# Fitting a nanobody to a bacterial cupin

Let me begin with the starting design, a 112-residue nanobody modelled with its three CDR loops and part of its framework against strands and loops of the target, a cupin domain protein from Pseudomonadota. Every structure and outcome here came from prediction, and none from the bench.

The target: MSSNAVHRDPDAIEEEVVEVSGQHRARYQMLFSADRTKTDSLTCGIAIVRPGEPLPLHRHAHAEVYFALAGAALVTVDGKDHELAEGQAIFIPGNLEHAVHAETEARLFFAFAADSYQEVRYVYLDDD

The starting nanobody: EVQLVESGGGLVQAGGSLRLSCVASGISLSSDHMAWYRQPPGNERDWVATIIRDRTFYADSVKGRFTVSRDNAKNTLYLQMNSLEPEDTATYYCWDFRRVIWGQGTLVTVSS

Residues are numbered sequentially along each chain, without an antibody numbering scheme.

In the binder's framework, Y37 and W47 lay against target G52, with Y37 hydrogen-bonding to its backbone, and R45 hydrogen-bonded to target Q23. H33 in CDR1 rested on target T76. In CDR2, T50, I52 and F57 gathered around target H101, while R53 and R55 formed salt bridges with target D81 and E83. CDR3 covered the target loop carrying P54, P56 and L57, and reached across to V20 and S21.

Each mutant was compared with the best design at that point, which I'll call the parent sequence.

## 1. R98T

Our summary for R98T was a predicted setback. In the parent sequence, this CDR3 arginine lay against target L57, and with threonine there was no reliable placement of the binder. Arginine's long hydrocarbon stem can cover a leucine, so the shorter side chain may have lacked the reach this design needed.

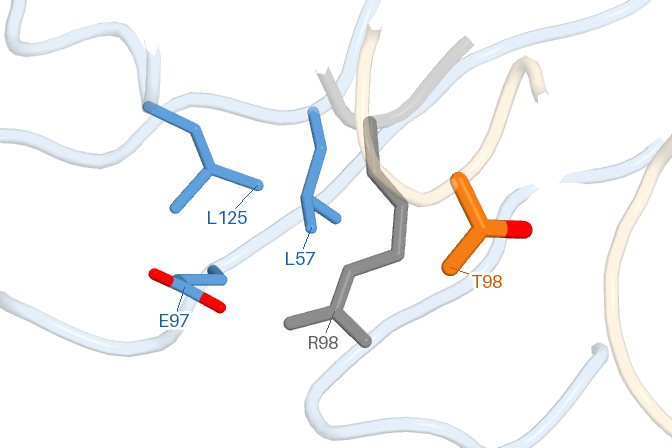
R98T beside target L57, E97 and L125, with the old side chain in gray, the new one in orange and target residues in blue. These views use one predicted model apiece and draw its polar contacts as dashes; the description keeps to bonds found in a majority of the models.

## 2. F57Y

We looked next at F57Y, and the predicted call was reduced binding. The CDR2 phenylalanine had pressed against target H101 and E103, whereas the mutant's position was uncertain. Tyrosine adds only a hydroxyl, which perhaps found too little room or no partner to repay its loss of water.

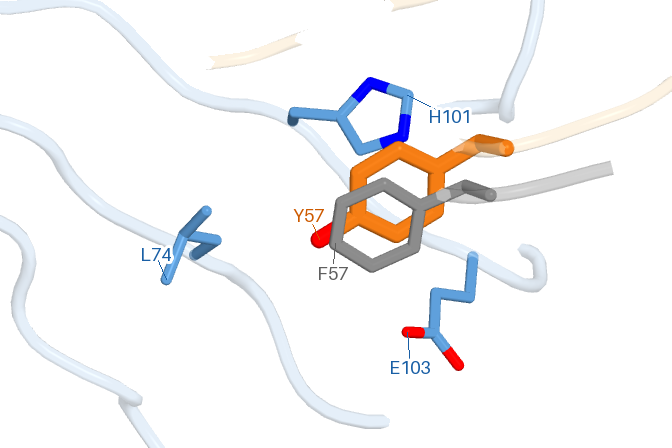
F57Y with target L74, H101 and E103.

## 3. R98S

On the matter of R98S, predicted binding suffered. As with threonine, an arginine resting on target L57 gave way to a complex that could not be modelled with confidence. That suggested a small hydroxyl side chain was a poor substitute in the starting design.

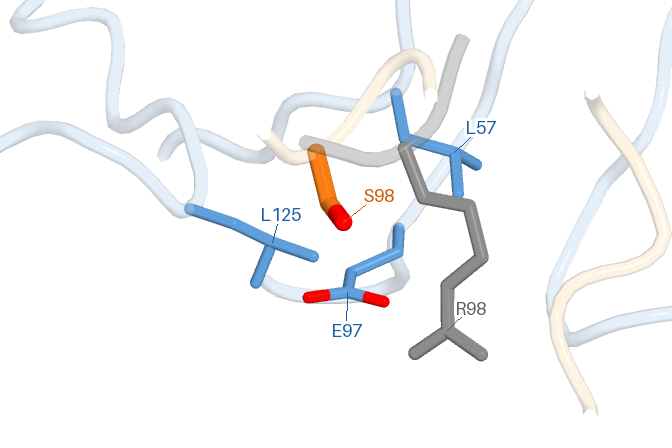
R98S with target L57, E97 and L125.

## 4. F97L

With F97L, the modelled complex seemed about as tightly bound. The CDR3 phenylalanine had sat on target P54, and leucine settled on P56 instead. Binder F57 also picked up target L74, and binder V100 picked up G22. One hydrophobic contact with proline had apparently been traded for another, and F97 stayed.

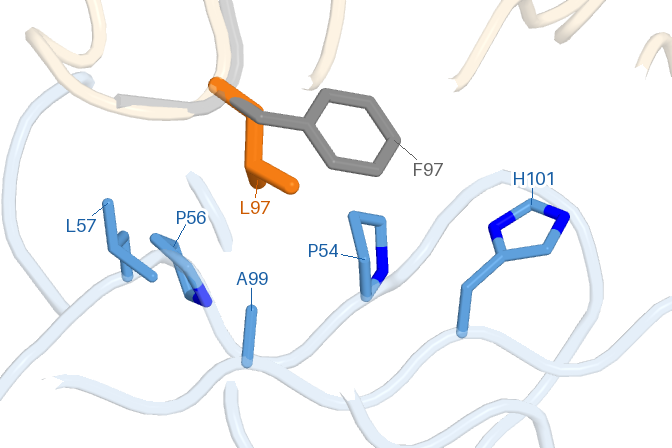
F97L with target P54, P56, L57, A99 and H101.

## 5. H33N

The prediction for H33N amounted to a setback. The CDR1 histidine had leaned on target T76, and asparagine left the binder without a dependable orientation. Asparagine can mimic some of histidine's hydrogen bonding, so the missing ingredient may have been the ring's broad surface.

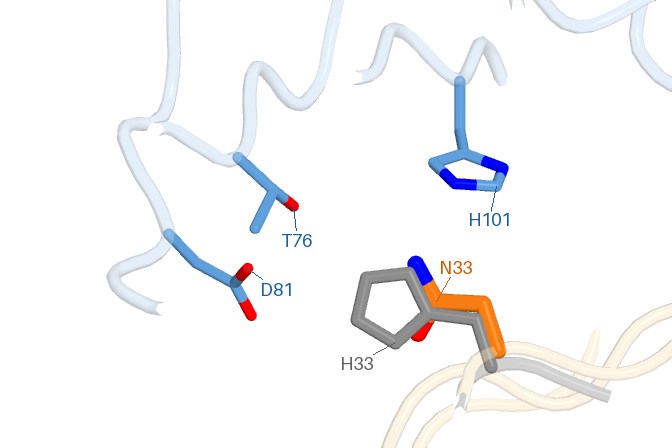
H33N with target T76, D81 and H101.

## 6. V100F

When we came to V100F, the predicted call was enhanced binding. This CDR3 valine had touched target V20, S21 and P56, with a backbone hydrogen bond to S21. Phenylalanine kept P56 but otherwise lay against R25, Y124 and D126. A large ring plausibly suited that pocket of proline, tyrosine and arginine stem.

The whole binder shifted too. Its H33 gained contact with target L57 and a hydrogen bond to H101, and its F57 reached L74. In exchange, binder R45, T50 and W95 let go of target Q23, H101 and H24, respectively. This mutant became the parent sequence.

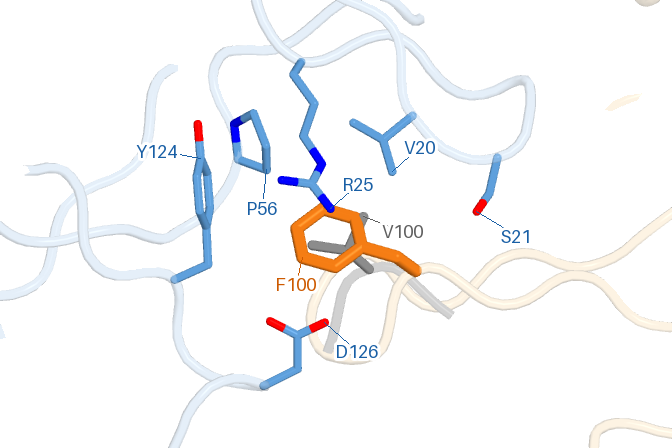
V100F with target V20, S21, R25, P56, Y124 and D126.

## 7. F97I

As for F97I, predicted binding suffered badly. Binder F97 now lay between target P54 and H101, and isoleucine gave no trustworthy arrangement. Leucine had been tolerated, though in an earlier parent sequence, so hydrophobicity alone seemed insufficient. Isoleucine's branch next to the backbone may have been awkward here.

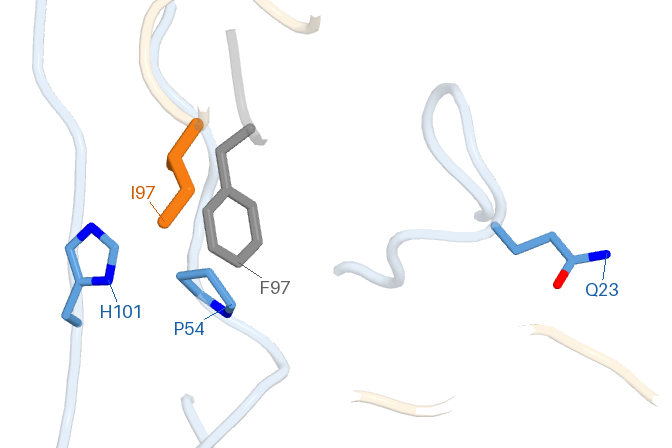
F97I with target Q23, P54 and H101.

## 8. F100Y

With F100Y, the modelled complex seemed more loosely bound. Tyrosine kept target P56 and Y124 and made a hydrogen bond to the backbone of L57, but it lost phenylalanine's contacts with R25 and D126. The new bond apparently did not repay the lost packing.

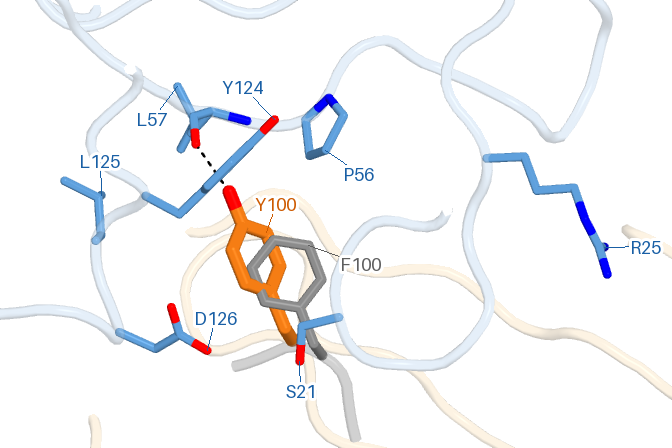
F100Y with target S21, R25, P56, L57, Y124, L125 and D126.

## 9. F100M

In summary, F100M was a predicted setback. Methionine held target P56 and Y124 but swapped R25 and D126 for V20 and S21, where valine had been. Binder W95 and W102 gained contact with target G22, while binder F57 lost H101. Valine, tyrosine and methionine had all missed R25 and D126, which suggested that reaching them was part of phenylalanine's advantage.

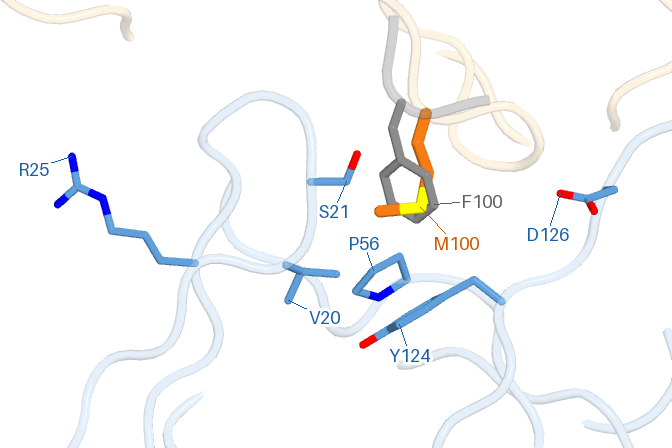
F100M with target V20, S21, R25, P56, Y124 and D126.

## 10. F57P

We then looked at F57P, and the predicted call was sharply reduced binding. Binder F57 had been covering target L74 and H101, and the proline mutant could not be placed with any assurance. Proline removes the aromatic ring and constrains the backbone, and either could have hurt. Together with tyrosine, it pointed to a narrow preference for phenylalanine.

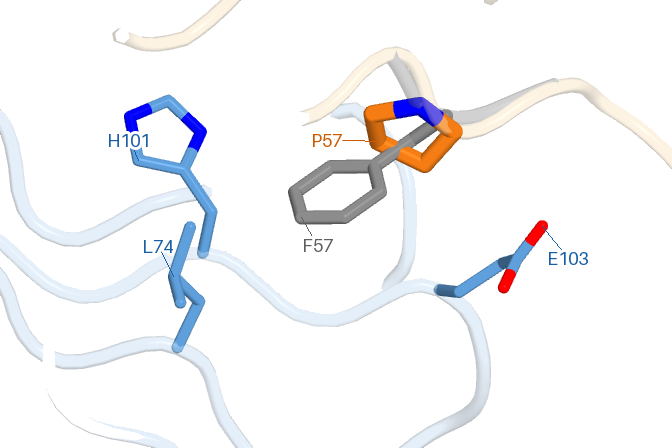
F57P, laid onto the earlier design's pose, with target L74, H101 and E103.

## 11. I52V

On the matter of I52V, predicted binding improved greatly. Yet valine touched the same target residues as the CDR2 isoleucine, L74 and H101, so the contacts did not explain the gain. Removing one carbon may have eased crowding, but that is a guess. The mutation was carried forward.

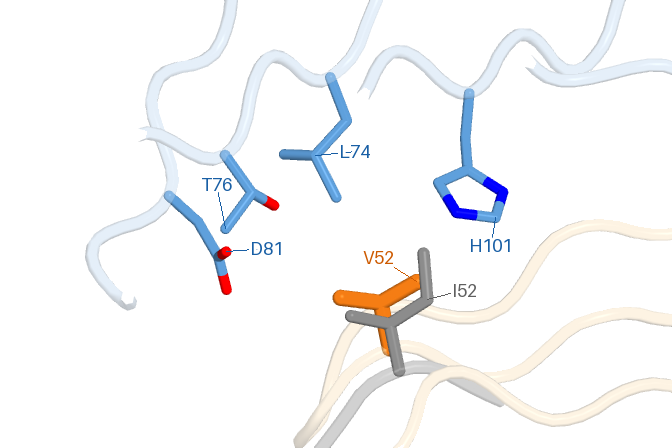
I52V with target L74, T76, D81 and H101.

## 12. R55F+R98T

With R55F+R98T, the modelled complex seemed more tightly bound. In CDR2, R55 had touched target L74 and formed a salt bridge with E83, and phenylalanine instead spread over L74, D81 and E83. In CDR3, R98 had covered target L57 and paired with E97, whereas threonine only grazed L57 and L125. Binder F57 also lost a contact with target A102.

Exposed salt bridges often contribute little, so added nonpolar packing could have outweighed their loss. Remember that R98T alone had hurt the starting design, but the background had since changed, and neither mutation was tried alone on this one. We cannot divide the credit. Both entered the parent sequence.

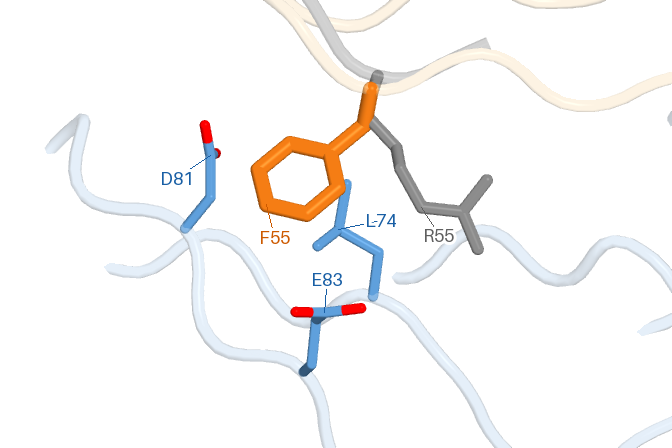
R55F with target L74, D81 and E83.

## 13. F55L

Our summary for F55L was a large predicted setback. Leucine kept target L74 and D81 but fell short of E83, which the ring had covered. Elsewhere, binder T98 settled onto target L125 and binder W102 hydrogen-bonded to Q23. Leucine may have fitted this strand surface poorly, although the contacts hardly accounted for so large a drop.

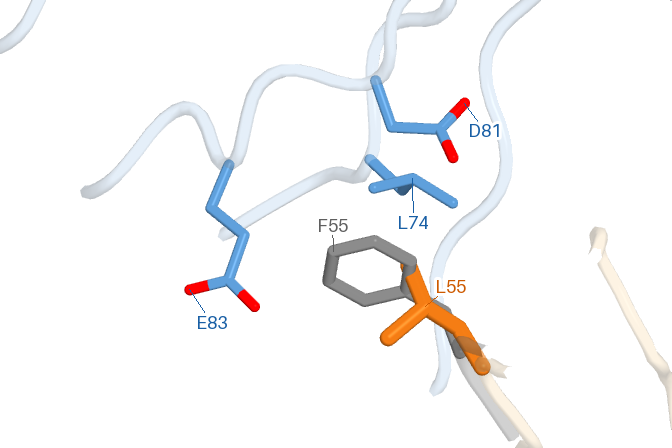
F55L with target L74, D81 and E83.

## 14. R99H

For R99H, the predicted call was essentially no effect on binding. Arginine and histidine alike only brushed target D126, though binder H33 regained contact with target L57. This CDR3 position seemed too peripheral for its charge to matter much, and R99 stayed.

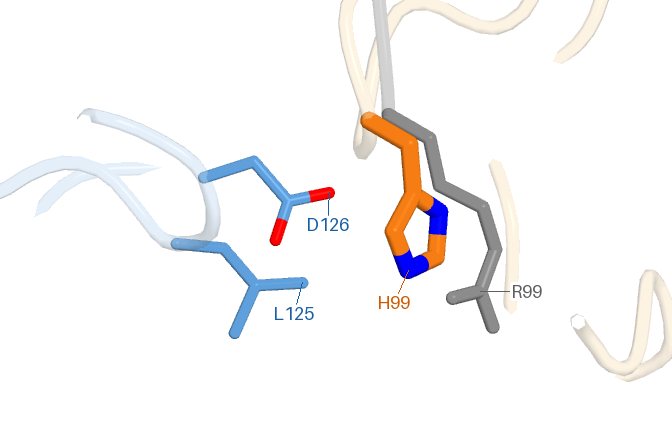
R99H with target L125 and D126.

## 15. F55M+F100G

When it came to F55M+F100G, predicted binding suffered severely. The binder lost both the ring on target L74, D81 and E83 and the ring on R25, P56 and D126, and no convincing complex emerged. Glycine would be expected to leave its pocket empty and loosen CDR3, but the paired mutations prevented us from blaming either one.

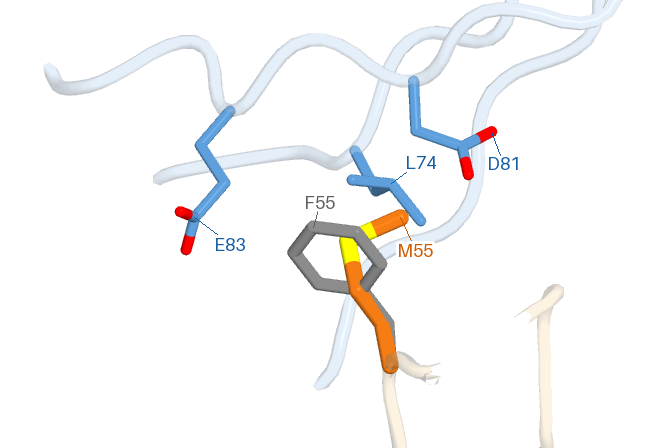
F55M, laid onto the earlier design's pose, with target L74, D81 and E83.

## 16. F55I

With F55I, the modelled complex seemed about as tightly bound, and the parent sequence stayed. Like leucine, isoleucine kept target L74 and D81 and gave up E83. Binder T98 again met target L125, W102 bonded to Q23, and F57 also recovered A102. So losing E83 could not by itself explain leucine's result, and side-chain shape probably mattered in a way these contacts did not reveal.

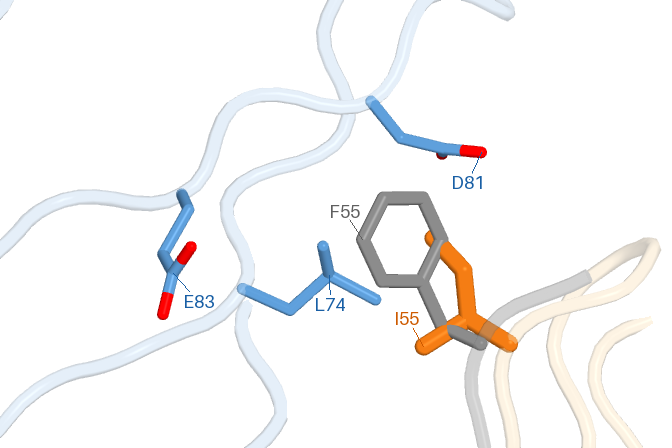
F55I with target L74, D81 and E83.

## Where we ended up

The best design was mutant 12, carrying I52V+R55F+R98T+V100F. It had a confidently modelled interface and was predicted to bind far better than the start.

Its sequence: EVQLVESGGGLVQAGGSLRLSCVASGISLSSDHMAWYRQPPGNERDWVATIVRDFTFYADSVKGRFTVSRDNAKNTLYLQMNSLEPEDTATYYCWDFTRFIWGQGTLVTVSS

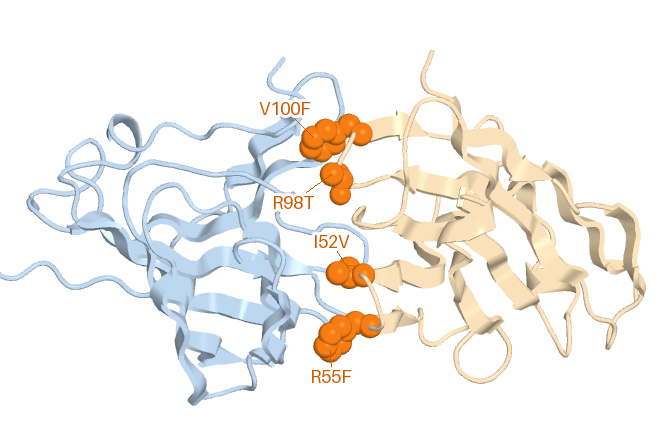
The whole final complex, with the target in pale blue, the binder in pale orange and the side chains that differ from the start as orange spheres.

So what does this target want? On the strands around its L74 and H101, the predictions favored a hydrophobic cluster from the binder: a compact valine at 52, phenylalanine at 57, and phenylalanine or isoleucine at 55. Beside these, histidine at 33 engaged target T76 and H101. From CDR3, they favored phenylalanine at 100 against target R25, P56 and D126, and phenylalanine at 97 against P54 and H101, where leucine was tolerated early on.

Binder Y37 and W47 on the target's P51–G52 loop, W95 on Q23, and salt bridges from R53 to D81 and K63 to E103 completed the interface, though none was tested by mutation. Position 99 accepted histidine, and a short side chain at 98 was acceptable only in the later design, alongside F55.

The predictions argued against tyrosine or methionine at 100, tyrosine or proline at 57, isoleucine at 97, leucine at 55 and asparagine at 33. Above all, they favored nonpolar side chains of just the right shape, with a single hydroxyl, carbon or branch point enough to change the outcome.